# Side-chain preferences of a nanobody modelled against ferrous iron transport protein A

The surface that the nanobody covers on ferrous iron transport protein A runs from a short helix near the amino terminus to a glycine-rich loop and the helix and strand near the carboxyl terminus. All structures and binding effects described here are computed, not measured, and may be mistaken.

Target: MIPLIFAKSGDRVRIMRITGGRRCFYRLMQMGLRIGDVVEITQGGGRGPVILKKGNMRLVIGMGMAGKIWVMPLN

Starting nanobody: QVQLQESGGGLVQAGGSLRLSCAASGNISSNNAAGWYRQAPGKERELVAGITGGDYPVYADSVKGRFTISRDNAKNTVYLQMNSLKPEDTAVYYCAVSNSSSGGLNYANTYWGQGTQVTVSS

The predicted pose of the binder on its target:
Amino acid sequence: MIPLIFAKSGDRVRIMRITGGRRCFYRLMQMGLRIGDVVEITQGGGRGPVILKKGNMRLVIGMGMAGKIWVMPLN
Amino acid sequence: QVQLQESGGGLVQAGGSLRLSCAASGNISSNNAAGWYRQAPGKERELVAGITGGDYPVYADSVKGRFTISRDNAKNTVYLQMNSLKPEDTAVYYCAVSNSSSGGLNYANTYWGQGTQVTVSS
């Protein structure tokens, strides 16, 4: 597993775990993301926010939150 | 060819400190993501600290507040300052550097060091 902030563009990842406590978990849920979701990284590399795609939905994840979301690369 | 050389491991009493160094050689950018993994006997290798190409540090909860990752780009060297060490920090510590300036620290696109033993006695 790696923090989401370390995923690169083109990666498909599964959301495995959140380390940021209840506030981080609640915010992830408000954005429509859940543990077990598979998402595609459209902008990554750790130099700014992570942009990801879940189905037709595009989401921007700030660097702080991207460091608290742990993922398993699938590709 | 890229090679990573870890140093700074050893035996230390609980509450003590160690500083790990990882010197990178070969054709690699100093702007690549880098990190420290550890593996205790019978456990999976886990990321304890990483630093992005944009110098953003990330820590596992188990070491947050005690460990600090940093790097010196002029020397192509990544450091892990380990303070307030506990027996549960005992593991082989591996340096990891991404093989791409746009990449992460997954196993598929990562250069690995040979590891350095850290042992914390009670």

Residues are numbered sequentially along each chain, not by an antibody scheme. Every substitution is in the binder, and each variant is made from and compared with the best design so far.

Initially, binder Ala33, Leu47, Thr52, Val58 and Leu105 surround target Phe6. Binder Tyr56 rests on target Ile5 and Met63, and binder Asn106 on target Pro73.

## 1. Positions 57, 108 and 109

With proline 57 to threonine, alanine 108 to leucine and asparagine 109 to tryptophan, the variant is predicted to be a better binder than the starting design. In CDR3, Ala108 had no steady contact and Asn109 only grazed target Lys8. Now Leu108 packs on target Phe6 and Trp109 on target Ile2, while binder Leu105 gains target Ile2 and Ala7. Position 57, in CDR2, has no lasting contact either way. Greater burial of nonpolar surface plausibly explains the gain, though no substitution is isolated. All three are carried forward.

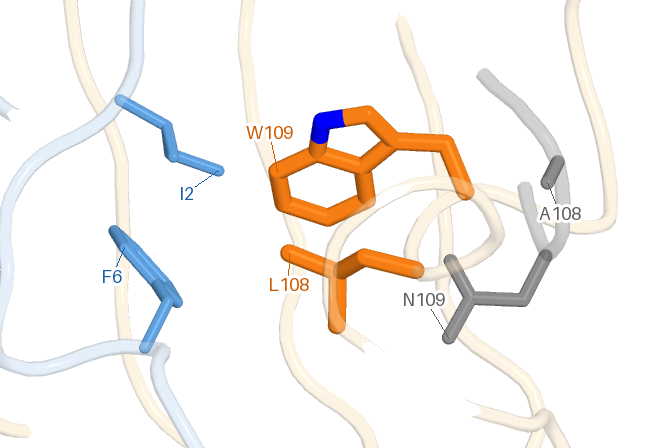
Ala108 to Leu and Asn109 to Trp beside target Ile2 and Phe6, with old side chains gray, new ones orange and target residues blue. In every panel, a dashed line is a polar contact in that particular model; the text counts only contacts that most of the models share.

## 2. Positions 51, 53 and 106

If isoleucine 51 to tyrosine, glycine 53 to glutamate and asparagine 106 to tyrosine are applied, predicted binding goes down steeply. In CDR2, Ile51 brushed target Phe6 and the Gly53 backbone hydrogen-bonded to target Arg47. In CDR3, Asn106 lay on target Pro73 and bonded to the backbone of target Asn75. The variant has no reliable placement, and any of the larger side chains might be responsible.

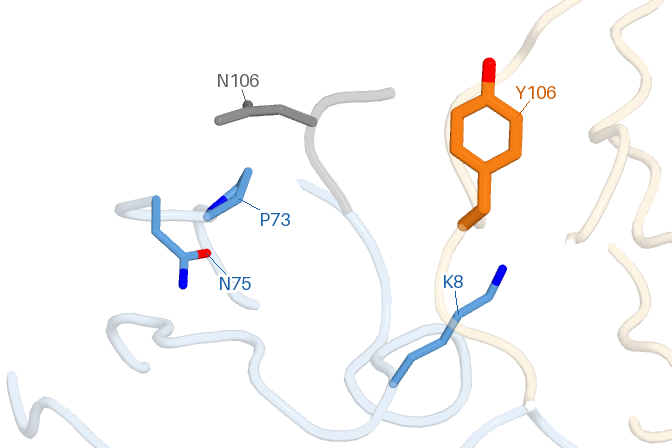
Asn106 to Tyr, overlaid on the earlier pose, with target Lys8, Pro73 and Asn75.

## 3. Positions 52, 56 and 108

With threonine 52 to serine, tyrosine 56 to asparagine and leucine 108 to valine, modelled engagement of the target wanes sharply. Thr52, in CDR2, packed on target Ile5, Phe6 and Gly46, bonding to the Gly46 backbone. Tyr56, in the same loop, covered target Ile5 and Met63 and bonded to the Gly64 backbone, while Leu108 met target Phe6. Each replacement removes nonpolar bulk, which may be why no dependable complex emerges.

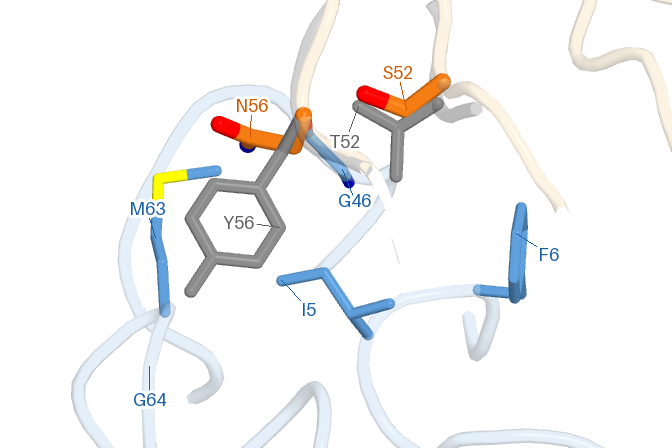
Thr52 to Ser and Tyr56 to Asn, overlaid on the earlier pose, with target Ile5, Phe6, Gly46 and Met63.

## 4. Position 105

After leucine 105 to tyrosine, the predicted affinity is far lower. This CDR3 leucine nestled among target Ile2, Phe6, Ala7 and Pro73, its backbone bonded to target Asp11. Tyrosine merely skims target Asn75. Binder Asn106 also loses target Pro73 and Asn75, and binder Trp109 loses target Ile2. The site seems to fit leucine closely, and a misfit there appears to unseat neighbouring CDR3 residues.

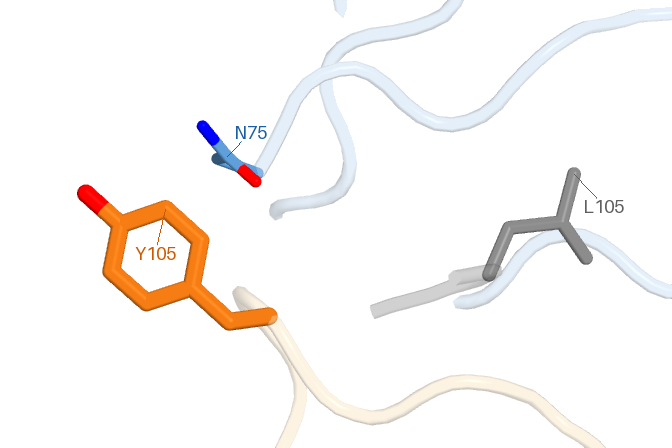
Leu105 to Tyr near target Asn75, with the old binder overlaid on the new pose.

## 5. Positions 31, 56 and 104

The variant with asparagine 31 to valine, tyrosine 56 to histidine and glycine 104 to aspartate is predicted to be a much worse binder than the best design so far. Its position on the target is uncertain. Valine cannot make the side-chain hydrogen bond from Asn31, in CDR1, to target Arg47, and histidine offers target Ile5 and Met63 a more polar ring. In CDR3, Gly104 lay just within reach of target Asp11, which could repel an aspartate. These possibilities cannot be separated.

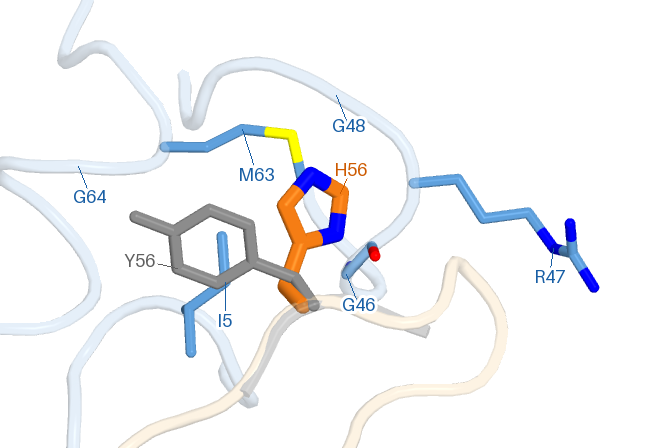
Tyr56 to His, overlaid on the earlier pose, with target Ile5, Met63 and Gly64.

## 6. Positions 30, 54 and 105

If serine 30 to arginine, glycine 54 to arginine and leucine 105 to proline are applied, binding is expected to fall a long way. No credible pose results. Ser30 in CDR1 and Gly54 in CDR2 both bordered target Arg47, so the arginines may meet like charge. Proline also lacks leucine's reach into the nonpolar site and has no backbone amide hydrogen to donate.

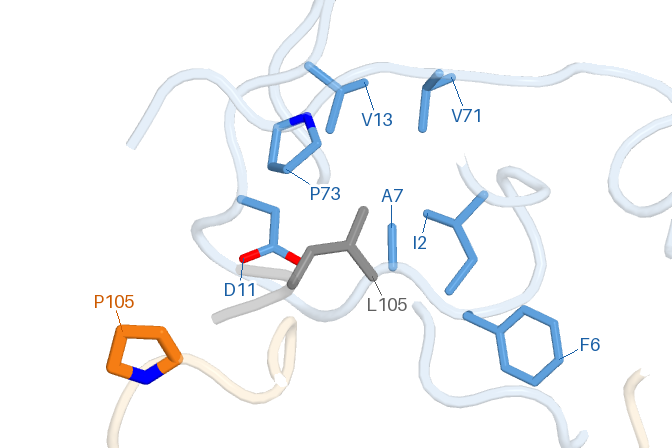
Leu105 to Pro, overlaid on the earlier pose, with target Ile2, Phe6, Asp11 and Pro73.

## 7. Positions 51, 59 and 105

With isoleucine 51 to aspartate, tyrosine 59 to tryptophan and leucine 105 to glutamine, predicted engagement weakens greatly. Ile51 and Tyr59, both in CDR2, only brushed target Phe6 and Trp70, respectively, and the variant cannot be placed with confidence. Glutamine would put a polar amide in leucine's nonpolar surroundings, although a charge at position 51 might also disturb the nanobody's fold.

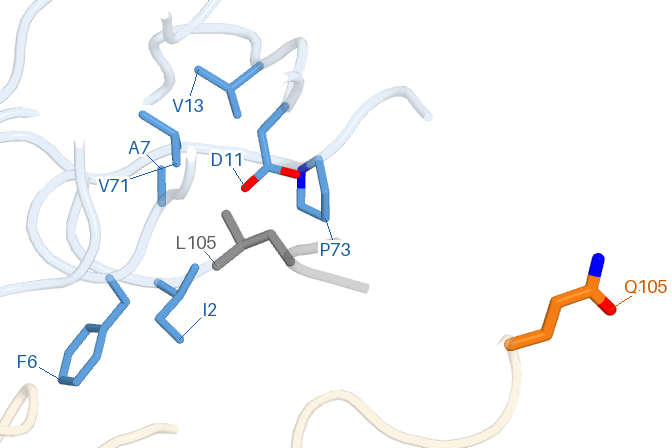
Leu105 to Gln, overlaid on the earlier pose, with target Ile2, Phe6, Ala7 and Pro73.

## 8. Positions 50 and 105

After glycine 50 to isoleucine and leucine 105 to tyrosine, the computed affinity is much lower. Gly50, in CDR2, lightly touched target Phe6, and the variant has no well-defined pose. Tyr105 was already very damaging alone, so little can be inferred about Ile50.

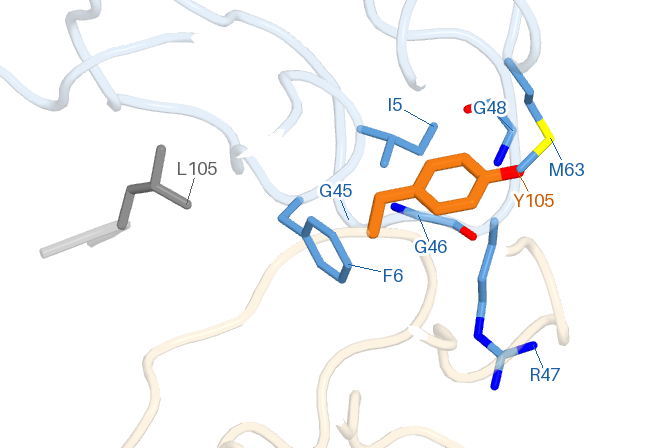
Leu105 to Tyr, overlaid on the earlier pose, with target Ile5, Phe6, Gly46 and Arg47.

## 9. Positions 52 and 54

The variant with threonine 52 to isoleucine and glycine 54 to arginine is modelled as a far worse binder than the best design so far. No trustworthy arrangement is found. Isoleucine keeps threonine's branching but lacks the hydroxyl suited to bonding with the target Gly46 backbone, while arginine adds bulk and positive charge beside target Arg47. Either could be the cause.

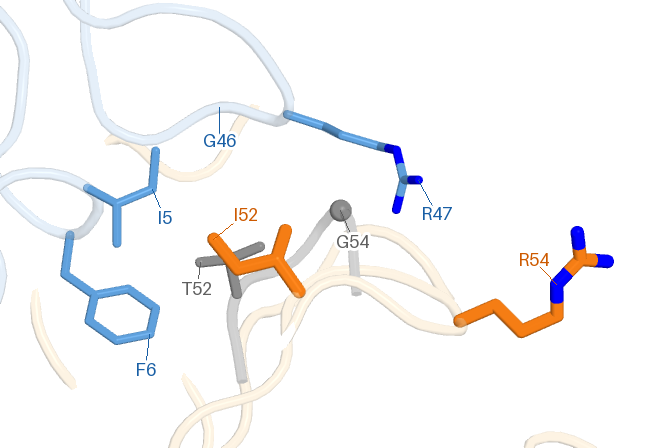
Thr52 to Ile and Gly54 to Arg with target Ile5, Phe6, Gly46 and Arg47.

## 10. Position 56

If tyrosine 56 to phenylalanine is applied, predicted binding goes up. The ring stays on target Met63 but gives up its packing on target Ile5 and the hydrogen bond to the Gly64 backbone. The contacts alone do not explain the gain, though the hydroxyl may have cost more to strip of water than it repaid. Phe56 is carried forward.

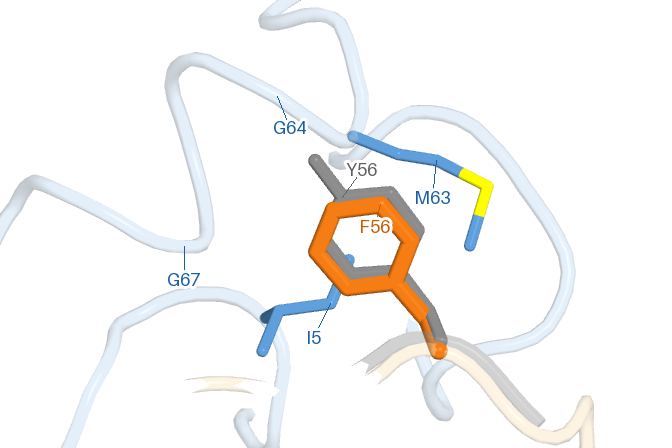
Tyr56 to Phe with target Ile5, Met63, Gly64 and Gly67.

## 11. Positions 58 and 106

With valine 58 to alanine and asparagine 106 to arginine, modelled engagement intensifies. In CDR2, Ala58 keeps valine's contacts with target Pro3 and Gly67 but no longer reaches Phe6. Arg106 retains target Pro73 and the bond to the Asn75 backbone, and now also packs against Asn75. Elsewhere, binder Phe56 gains target Ile5, framework Leu47 gains target Ile2, and framework Asp61 bonds to the target Gly20 backbone. The binder may sit more snugly, but neither substitution can be credited alone. Both are carried forward.

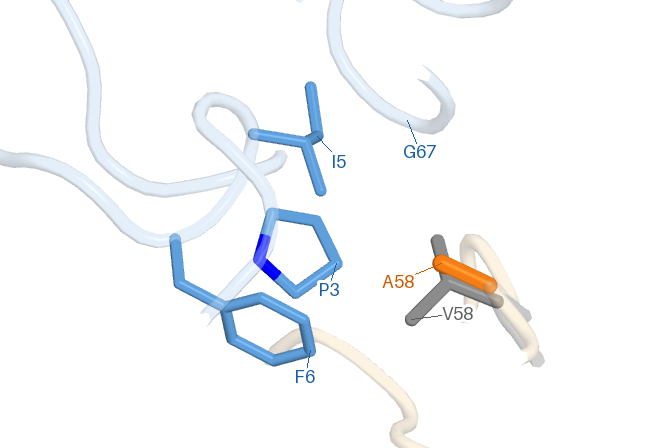
Val58 to Ala with target Pro3, Ile5, Phe6 and Gly67.

## 12. Position 31

After asparagine 31 to glycine, the predicted affinity is about the same. The hydrogen bond to target Arg47 gives way to a glancing contact, suggesting that this bond contributes little, perhaps because water can replace it. Asn31 is retained.

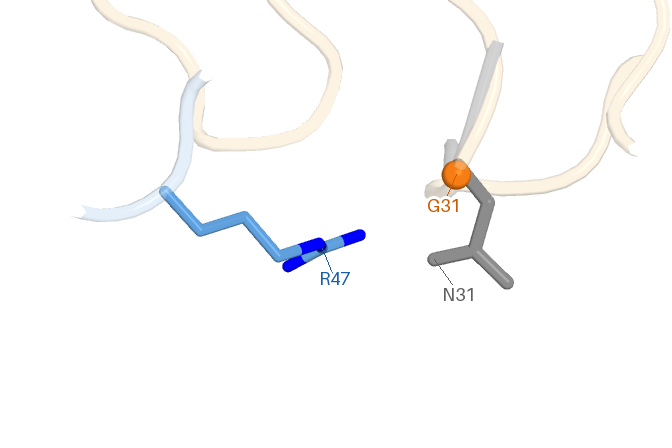
Asn31 to Gly beside target Arg47.

## 13. Position 52

The threonine 52 to asparagine variant is predicted to be a worse binder than the best design so far. Asparagine still packs on target Ile5 and Phe6 and bonds to the Gly46 backbone, adding a bond to the Ile5 backbone but losing the packing on Gly46. Binder Phe56 picks up target Arg47, and binder Ala58 picks up target Ile5. However, binder Asn31 and Gly53 lose their bonds to target Arg47, and binder Leu47 leaves target Ile2. Threonine's compact shape seems to matter more than an extra hydrogen bond, and it is retained.

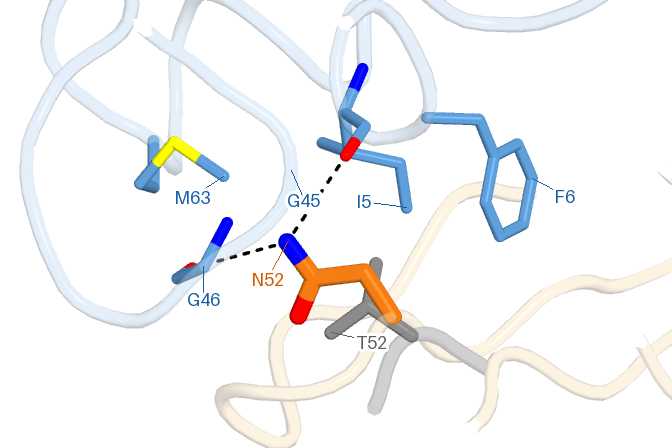
Thr52 to Asn with target Ile5, Phe6, Gly46 and Met63.

## 14. Position 31

If asparagine 31 to glutamine is applied, binding is expected to stay roughly flat. The longer amide still bonds to target Arg47. Bonds from binder Asp61 to target Gly20 and from binder Ser102 to target Lys8 disappear without evident cost. Position 31 again appears tolerant, and asparagine stays.

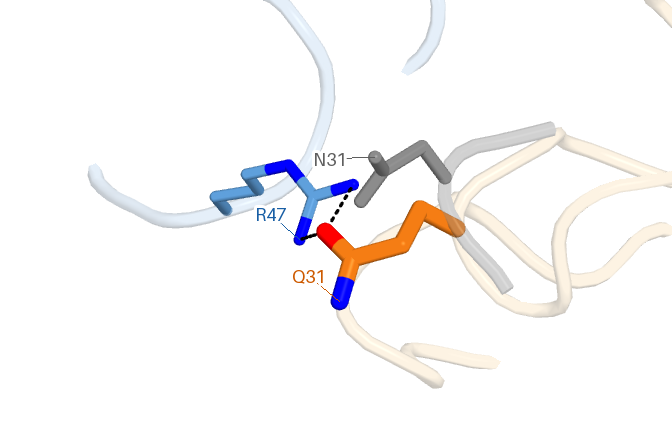
Asn31 to Gln beside target Arg47.

## 15. Positions 54, 59 and 106

With glycine 54 to glutamine, tyrosine 59 to serine and arginine 106 to glycine, computed engagement drops sharply. The variant has no convincing pose. Gly106 lacks the side chain that lay on target Pro73 and Asn75, and may loosen CDR3. Gly54 and Tyr59 touched the target only lightly, but could matter for the shape of CDR2.

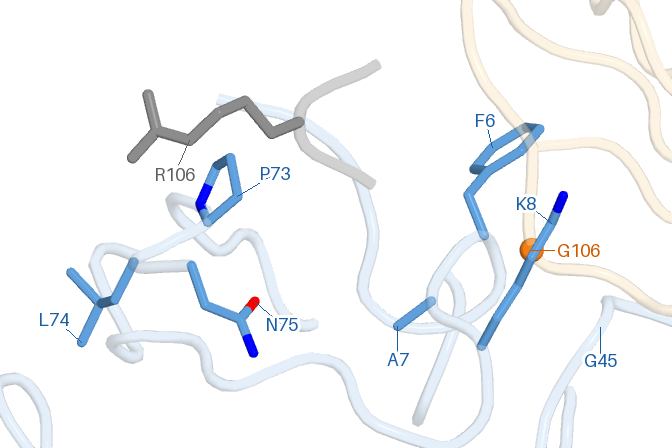
Arg106 to Gly, overlaid on the earlier pose, with target Lys8, Pro73 and Asn75.

## 16. Positions 53, 54 and 105

After glycine 53 to glutamine, glycine 54 to glutamate and leucine 105 to glycine, the predicted affinity is far lower. The binder shifts. Gln53 trades the backbone bond to target Arg47 for packing on Gly46, while Glu54 lies against target Arg47 and forms a backbone bond with Gly46. Gly105 keeps only a faint contact with target Asp11. Binder Leu108 gains target Lys8, but binder Ala33 leaves target Phe6, and binder Asn31 and Thr52 lose their bonds to target Arg47 and Gly46. The new contacts probably cannot offset the emptied leucine site and the shift.

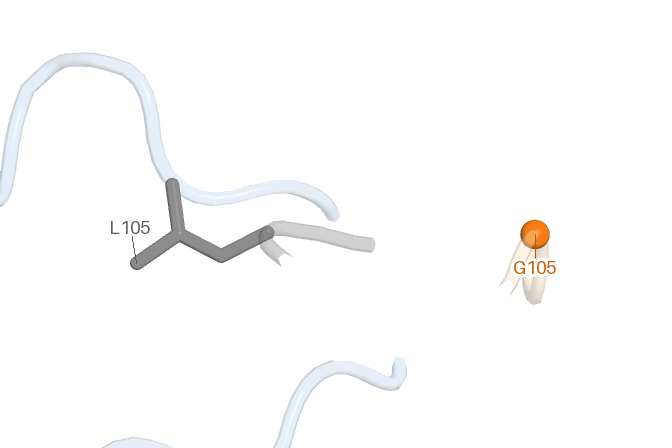
Leu105 to Gly, with the old binder overlaid on the new pose.

## 17. Position 106

The arginine 106 to tyrosine variant is predicted to be a much worse binder than the best design so far. No reliable complex is obtained. The edge formed by target Pro73 and Asn75 accommodates asparagine and arginine, so a broad, rigid ring may fit poorly there. This substitution might also account for the loss in variant 2.

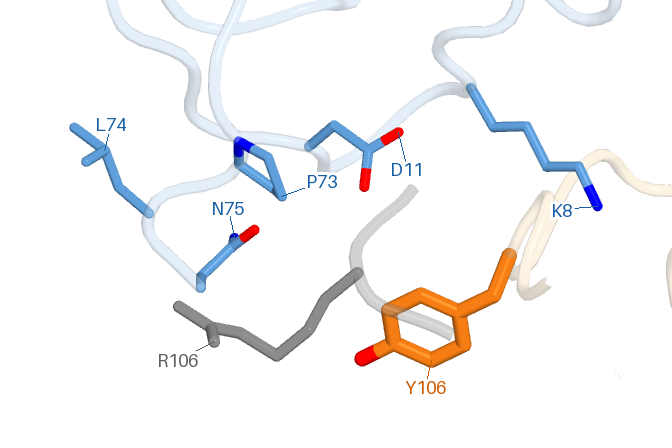
Arg106 to Tyr, overlaid on the earlier pose, with target Lys8, Pro73 and Asn75.

## What the target favors

The best design overall is variant 11, which carries Phe56, Thr57, Ala58, Arg106, Leu108 and Trp109. Its interface is modelled with confidence, and it is predicted to bind far better than the starting nanobody.

Final nanobody: QVQLQESGGGLVQAGGSLRLSCAASGNISSNNAAGWYRQAPGKERELVAGITGGDFTAYADSVKGRFTISRDNAKNTVYLQMNSLKPEDTAVYYCAVSNSSSGGLRYLWTYWGQGTQVTVSS

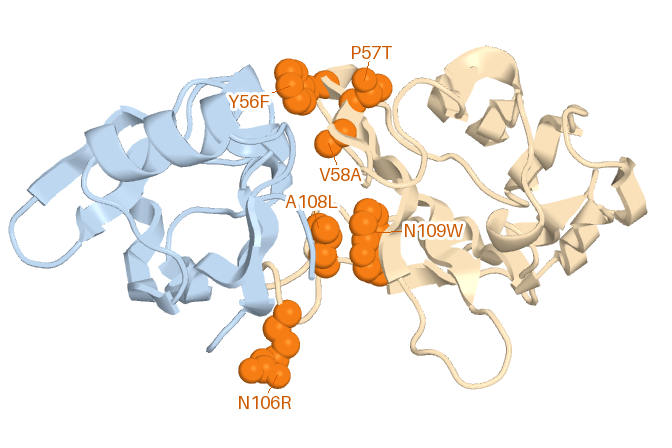
The final complex, with the target pale blue, the binder pale orange and side chains that differ from the start as orange spheres.

The predictions favor close nonpolar cover of target Ile2, Ile5 and Phe6 by CDR2 and CDR3. Binder position 105 wants leucine: tyrosine alone is very costly, as is every combination that replaces it. Position 52 favors compact threonine against target Gly46, and position 56 favors phenylalanine over tyrosine against target Met63. Leu108 with Trp109, and small Ala58 with long, polar Arg106, are supported only as parts of the combinations in which they arrived. Position 31 accepts asparagine, glutamine or glycine.

The predictions argue against tyrosine at binder positions 105 and 106 and asparagine at 52. More tentatively, since these were tested only in combinations, they discourage polar replacements at 56 and side chains in place of the glycines at 53 and 54. Throughout, they favor preserving the packing around target Phe6 over adding hydrogen bonds.